User: The target is Enhancer of rudimentary homolog from the mojavensis species complex.

Target sequence: MPHIIVLLQSTHHWASRTYLEYESIDDCMDALCRIFEGFMRLKNLYVDNKNYLLELFNFLDTLEDISCVVMQGDSNMYTPHNKLWIKEQLFLRLDRLDCDGMGY

Starting antibody Fv, numbered sequentially along each chain: VH: QVQLLQGGAGLLKPSETLSLTCAVYGGSSKIYLWSWIRQPPGKGLEWIGEIILEVLIKYNPSLESRISISVDTSKNQVFLRVRFVTAADTAVYFCSGAALRSNPDDRDEIWGQGTMVTVSS VL: DIVMTQSPLSLPVTPGEPASISCRSSQSLLNSRGNNYLVWYLQKPGQAPHLLIYLASNRASGVPGRFSGSGSGTDFTLKISRVEVEDVGVYYCMQYRIIPDTFGQGTKLEIK

Structure prediction before any mutation:
């Protein structure tokens, strides 16, 4: 069973819904960073390292919705979390890693 | 040289579902931005929608109730479905794609050959 | 939707002469970082479109130097410094700032 499941909706239309599964919160946060960076590259947009976190958060705010559920310990029970919680986890992960070195 | 090869049926009756495919041919570059565009005969281009990084799906609002775009990552393929077609859906349908480049200033966008779709009256 | 308006719609040109195509958007295509979300395509007869210019002014890989893009905000221009016979086709501008992505009507460039 995945440790965390992200629920994502790109636009207001229900058919833009998808979900992503990860084995850890750290893997999930790293993957969200890679999705943001890939989106920027594919749209020919440069990511400014000085404003990386601000731009990442702005990207998440362009989505109609993003939330997740996280497994409690080794149980089959999941606790739901909203976009604010996801932003907090991204901040903590990036502060720990110095994501300035995650460039292209 | 990497190319996009389109497939799918080109002659439909009203109310049927249009199903088109687009796949990478002649290379191993993985496409992470897939787009569908159509062109009615003798007319301009209309953006249908896109899927980015397998997860970010966006549709033209004028069509979104009838369309779906999906990807099969293992085969490096994208699909377009248009439900309840009418004569207004008659067009050449193009797919386009972009790979994730190591150099962010380098853009290399490739297009399929186009599939003529005719919806009979 | 952002309306993209091209001028002229038909452009007959003698080989060796310059050409200029205008594209105007109903809303600004400029983001807060100064990028313009505008591309130029050429569709040669019987072919799919291919990318000429992205972000209003950057030439795509393999595009000859005689092509240049300029402009910002709502007014954009594609210039060909010296038209060659292989440049015939329909030129489209496209915006991708606001969904849906929208194209101009096209400018048909023909050799006299």
């Amino acid at each position: 069973m995945p440790h965390i499941i992200v629920l994502l909706q790109s636009t207001h239309h229900w058919a833009s819904r998808t979900y992503l599964e990860y084995e850890s919160i750290d893997d999930c946060m790293d993957a969200l960073c890679r999705i943001f960076e890939g989106f920027m590259r594919l749209k020919n947009l440069y990511v400014d390292n000085k404003n990386y976190l601000l731009e990442l958060f702005n990207f998440l705010d362009t989505l109609e919705d993003i939330s997740c559920v996280v497994m409690q310990g080794d149980s089959n029970m999941y606790t739901p979390h909203n976009k604010l919680w996801i932003k907090e986890q991204l901040f903590l992960r990036l502060d720990r890693l110095d994501c300035d070195g995650m460039g292209y | 040289q990497v190319q996009l090869l389109q497939g799918g049926a080109g002659l439909l009756k009203p109310s049927e579902t249009l199903s088109l495919t687009c796949a990478v041919y002649g290379g191993s570059s993985k496409i992470y931005l897939w787009s569908w565009i159509r062109q009615p005969p003798g007319k301009g281009l209309e953006w249908i929608g896109e899927i980015i990084l397998e997860v970010l799906i966006k549709y033209n609002p004028s069509l979104e109730s009838r369309i779906s775009i999906s990807v099969d990552t293992s085969k490096n393929q994208v699909f377009l479905r248009v439900r309840f077609v009418t004569a207004a859906d008659t067009a050449v349908y193009f797919c386009s794609g972009a790979a994730l480049r190591s150099n962010p200033d380098d853009r290399d966008e490739i297009w399929g050959q186009g599939t003529m779709v005719t919806v009979s009256s | 939707d952002i309306v993209m308006t091209q001028s002229p719609l038909s452009l007959p040109v003698t080989p060796g002469e310059p050409a200029s195509i205008s594209c105007r958007s109903s809303q600004s295509l400029l983001n807060s970082r100064g990028n313009n979300y505008l591309v130029w395509y050429l569709q040669k007869p019987g072919q799919a479109p291919h990318l000429l210019i992205y972000l209003a002014s950057n030439r795509a890989s393999g595009v000859p130097g005689r092509f240049s893009g300029s402009g910002s905000g709502t007014d954009f221009t594609l210039k060909i410094s010296r038209v060659e016979v292989e440049d015939v086709g329909v030129y489209y501008c496209m915006q991708y700032r606001i969904i849906p992505d929208t194209f101009g009507q096209g400018t048909k460039l023909e050799i006299k």

Model: All structures and binding effects here are computed, not measured.

User: What does heavy L100F do? Leu100, in CDR-H3, rests against the target's Gly38, Arg41 and Leu42.

Model: It is predicted to impair binding severely, and no reliable pose emerges. Leucine fits close to the target's helix at that glycine, where a rigid ring may be too bulky.

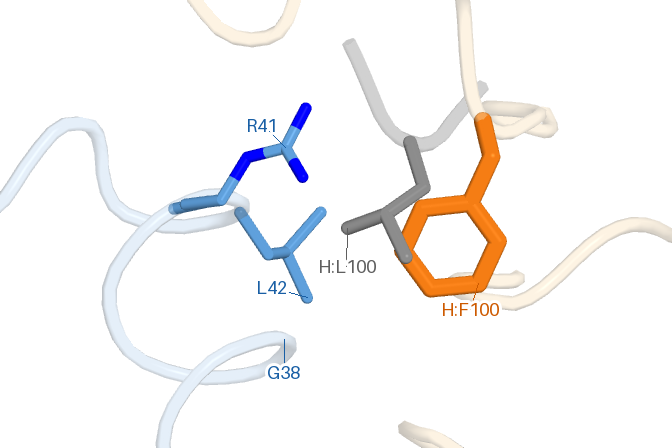
Heavy L100F beside target Gly38, Arg41 and Leu42, with the old side chain gray, the new one orange and target residues blue. Only one of the repeated predictions is pictured each time, with dashes for its possible hydrogen bonds; the text counts only contacts that most of the models share.

User: Heavy Arg107 lies against the target's Asn44 and hydrogen-bonds to it. What about R107T?

Model: This candidate is expected to be a much weaker binder, with no dependable placement. Threonine is probably too short to reach that asparagine.

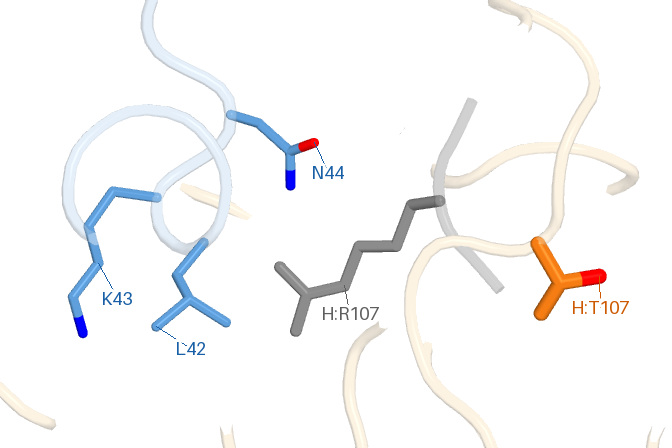
Heavy R107T with target Leu42, Lys43 and Asn44.

User: And light R33I? Arg33, in CDR-L1, forms a salt bridge with the target's Glu55 and a hydrogen bond to its Tyr46 backbone.

Model: Binding is predicted to weaken sharply, leaving the complex uncertain. Isoleucine has no charge or side-chain donor, so it likely forfeits both interactions.

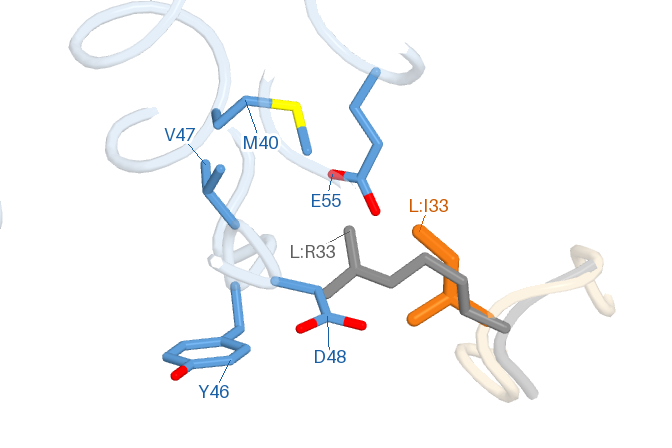
Light R33I, overlaid on the earlier pose, near target Tyr46 and Glu55.

User: How do heavy R101K and S102P fare together? Arg101 makes a backbone hydrogen bond to the target's Arg41, which Ser102 only grazes.

Model: The pair is predicted to be very harmful, and the pose is unresolved. Proline could distort the CDR-H3 backbone, but the effects of the two substitutions cannot be separated.

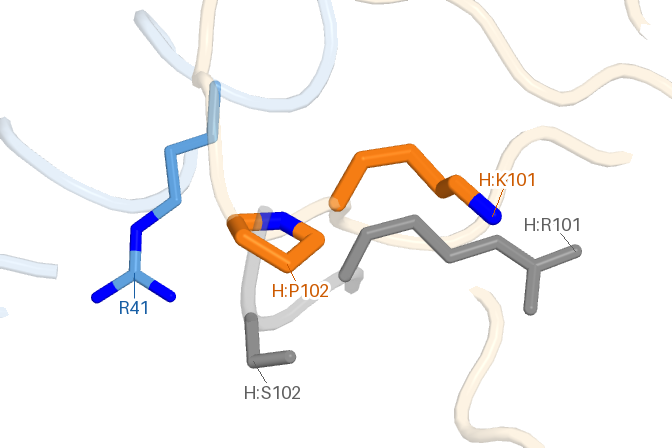
Heavy R101K and S102P, overlaid on the earlier pose, beside target Arg41.

User: Heavy Val55, in CDR-H2, nestles against the target's Thr18, Leu20 and Ile35. What happens with V55W?

Model: It is predicted to diminish binding greatly, with no convincing arrangement. Tryptophan probably overfills this space between the target's strand and helix.

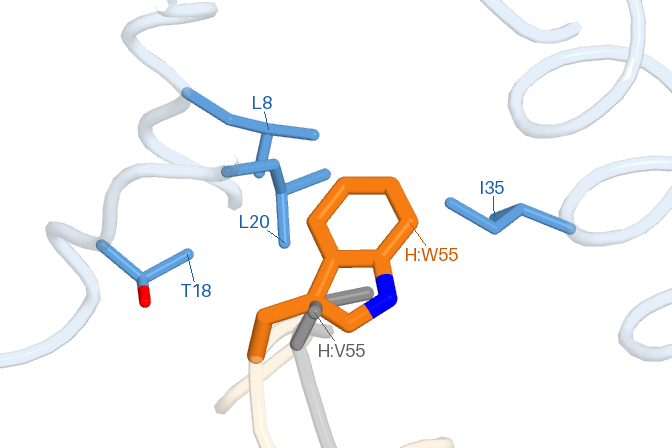
Heavy V55W, overlaid on the earlier pose, among target Leu8, Thr18, Leu20 and Ile35.

User: What about heavy E50Y, where Glu50 has a salt bridge to the target's Lys43?

Model: A much weaker binder is expected, and its position is unclear. Tyrosine likely leaves the lysine without a countercharge while adding bulk.

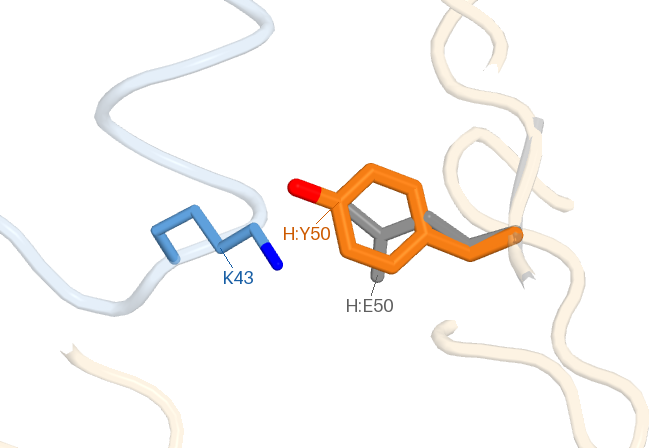
Heavy E50Y, overlaid on the earlier pose, with target Lys43.

User: Suppose heavy I57K comes with heavy S102L. Ile57 touches the target's Ser16 and makes a backbone hydrogen bond to its Ser10, while Ser102 brushes its Arg41.

Model: Together they are predicted to impair binding badly, yielding no trustworthy pose. The added charge or the larger side chain at heavy 102 could be responsible, but neither is isolated.

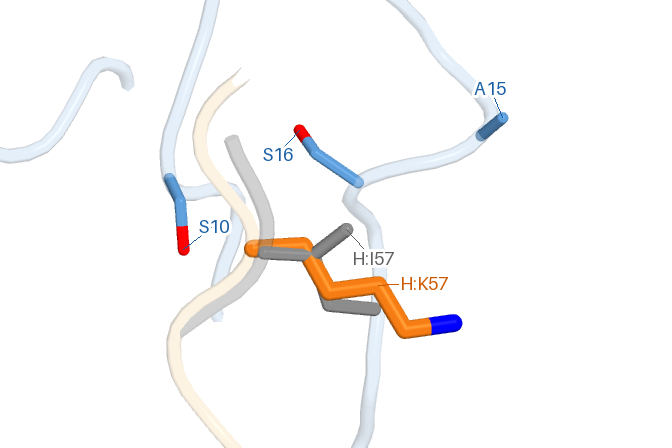
Heavy I57K near target Ser10, Ala15 and Ser16.

User: Light Asn31, in CDR-L1, makes only glancing contact with the target's Leu45. What does N31D do?

Model: It is predicted to improve binding, and this candidate becomes the running best. Asp31 has no persistent contact with the target, so the contacts don't explain the gain. An indirect effect on loop shape or charge is possible.

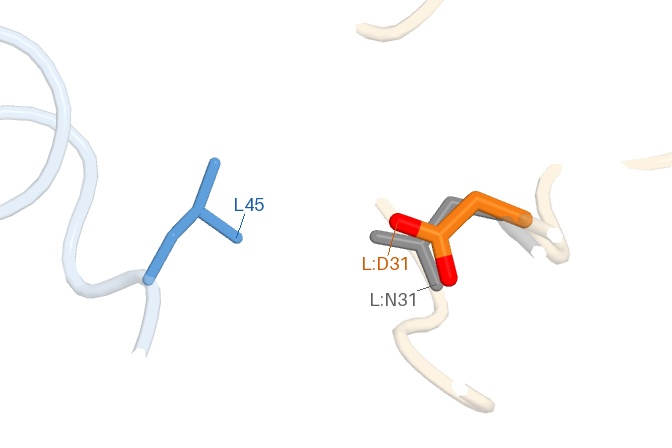
Light N31D near target Leu45.

User: And heavy L56G? In the starting design, Leu56 sits against the target's Leu8, Phe39 and Phe59.

Model: Against the new running best, it is predicted to weaken binding drastically, with no settled pose. Glycine presumably leaves this hydrophobic pocket empty and loosens CDR-H2.

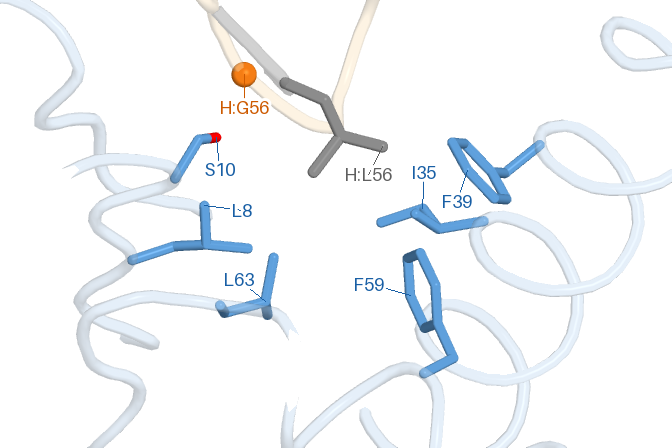
Heavy L56G, overlaid on the earlier pose, with target Leu8, Ile35, Phe39 and Phe59.

User: What about heavy I57Y, at the residue touching the target's Ser10 and Ser16?

Model: It is predicted to be harmless but no better, so the running best stays. Tyr57 keeps the backbone hydrogen bond and the Ser16 contact, though heavy Leu56 loses touch with the target's Phe39. A bond made through the backbone can plausibly survive some side-chain changes.

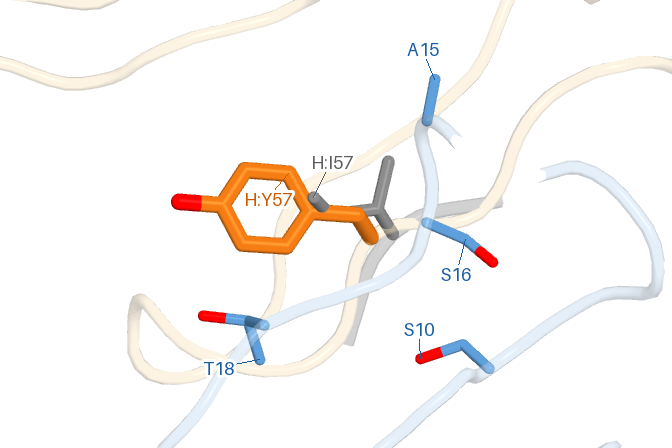
Heavy I57Y with target Ser10, Ala15, Ser16 and Thr18.

User: Heavy Leu33, in CDR-H1, leans on the target's Leu42. How does L33Q fare?

Model: The substitution is predicted to be very harmful, and no credible complex forms. A polar amide is probably a poor partner for that leucine.

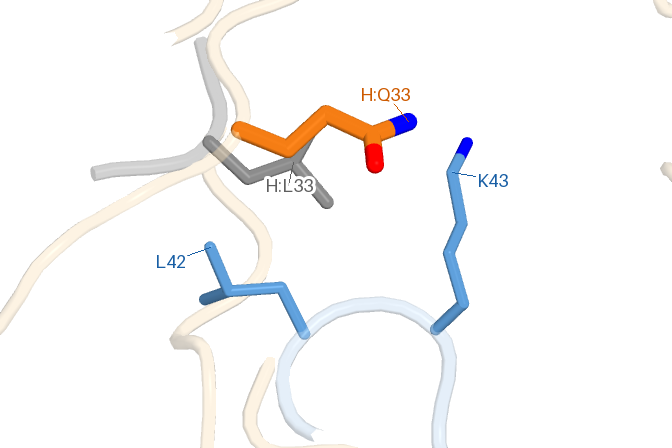
Heavy L33Q, overlaid on the earlier pose, beside target Leu42 and Lys43.

User: Its neighbor, heavy Tyr32, also touches the target's Leu42. What about Y32E?

Model: This one is predicted to boost binding and joins light N31D in the running best. Glu32 still meets Leu42, while heavy Leu53 loses contact with the target's Phe39. Negative charge might suit a helix carrying the target's Arg41 and Lys43, but no new salt bridge appears, so the reason is uncertain.

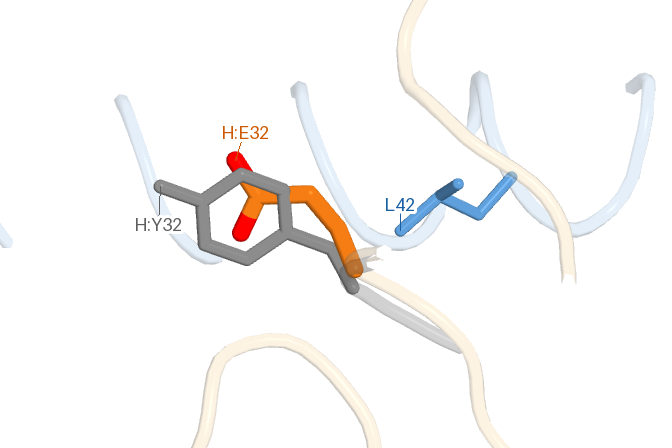
Heavy Y32E beside target Leu42.

User: What if heavy L53F is combined with light L55I? Heavy Leu53 covers the target's Ile35, Gly38 and Leu42, and light Leu55 touches its Asn44.

Model: The pair is predicted to strengthen binding, and both carry forward. Each new residue keeps the same partners. Elsewhere, heavy Val55 gains a backbone hydrogen bond to the target's Thr18, heavy Ile57 settles against that threonine, and light Asn35 hydrogen-bonds to the target's Tyr46 backbone. The interface may be seating more snugly, though neither substitution can be credited alone.

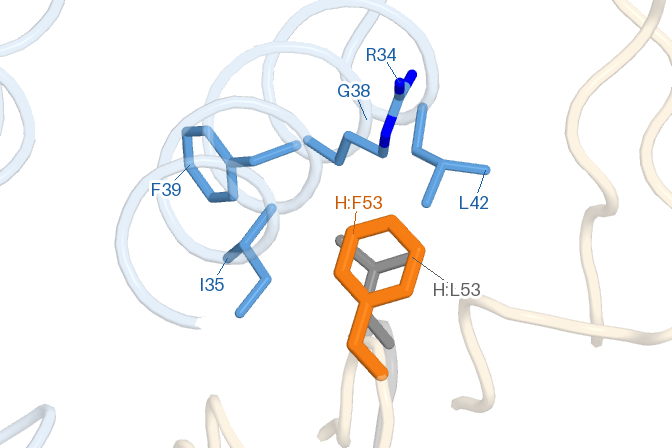
Heavy L53F with target Arg34, Ile35, Gly38, Phe39 and Leu42.

User: Light Asn35 now has that hydrogen bond and also touches the target's Leu45. What does N35R do?

Model: It is predicted to diminish binding, so it is not kept. Arg35 retains both contacts and adds a salt bridge to the target's Glu55. Heavy Val55 picks up the target's Leu8, and light Arg33 its Asn51. However, heavy Val55 and Ile57 lose their new links to the target's Thr18, suggesting a shift that costs more than the salt bridge returns.

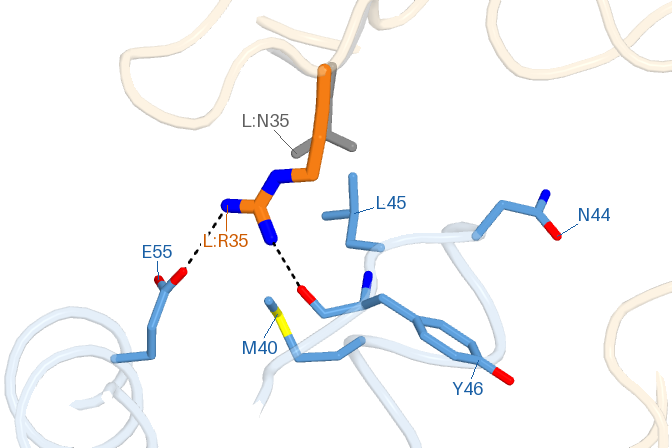
Light N35R with target Leu45, Tyr46 and Glu55.

User: And heavy R101H, where Arg101 has its backbone hydrogen bond to the target's Arg41?

Model: Predicted binding is essentially unchanged, and the running best stands. His101 keeps the bond, while heavy Arg107 trades packing against the target's Asn44 for a hydrogen bond to it. Arginine itself seems dispensable at heavy 101, which casts some suspicion on the proline in the earlier pair, although lysine is never tried alone.

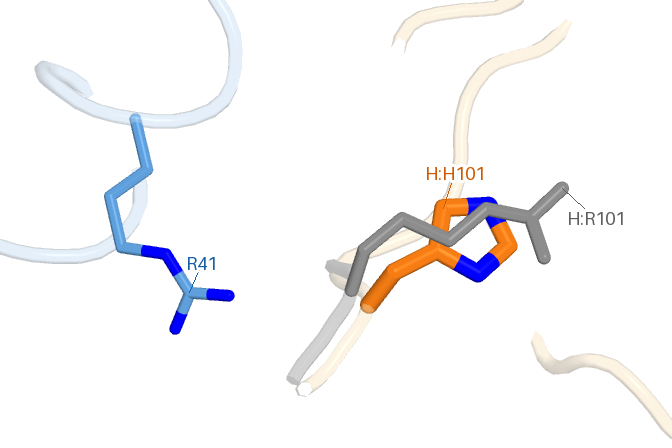
Heavy R101H beside target Arg41.

User: Which design is best overall?

Model: The one carrying heavy Y32E and L53F with light N31D and L55I. It is expected to be a far stronger binder than the start, and its interface is modelled with confidence.

Final sequence: VH: QVQLLQGGAGLLKPSETLSLTCAVYGGSSKIELWSWIRQPPGKGLEWIGEIIFEVLIKYNPSLESRISISVDTSKNQVFLRVRFVTAADTAVYFCSGAALRSNPDDRDEIWGQGTMVTVSS VL: DIVMTQSPLSLPVTPGEPASISCRSSQSLLDSRGNNYLVWYLQKPGQAPHLLIYIASNRASGVPGRFSGSGSGTDFTLKISRVEVEDVGVYYCMQYRIIPDTFGQGTKLEIK

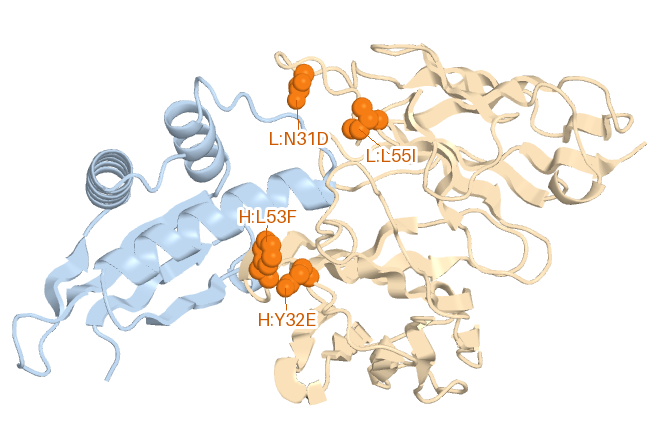
The final complex, with the target pale blue, the binder pale orange and the changed side chains as orange spheres.

User: What does this target want from a binder?

Model: The predictions favor well-fitted hydrophobic side chains over the target's helix from Ile35 to Leu42 and the adjacent strands: leucine at heavy 33, 56 and 100, and valine at heavy 55. Phenylalanine at heavy 53 is favored together with isoleucine at light 55.

Around that core, they favor glutamate at heavy 50 for the target's Lys43, arginine at light 33 for its Glu55, and a long arginine at heavy 107 for its Asn44. Acidic residues at heavy 32 and light 31 are predicted to be helpful, for unclear reasons. Heavy 57 and 101, which bond through the backbone, tolerate tyrosine and histidine respectively.

The predictions argue against large rings at heavy 55 or 100, emptying the pocket at heavy 56, polarity at heavy 33, and removing the existing salt bridges. They also disfavor arginine at light 35, despite the salt bridge it adds.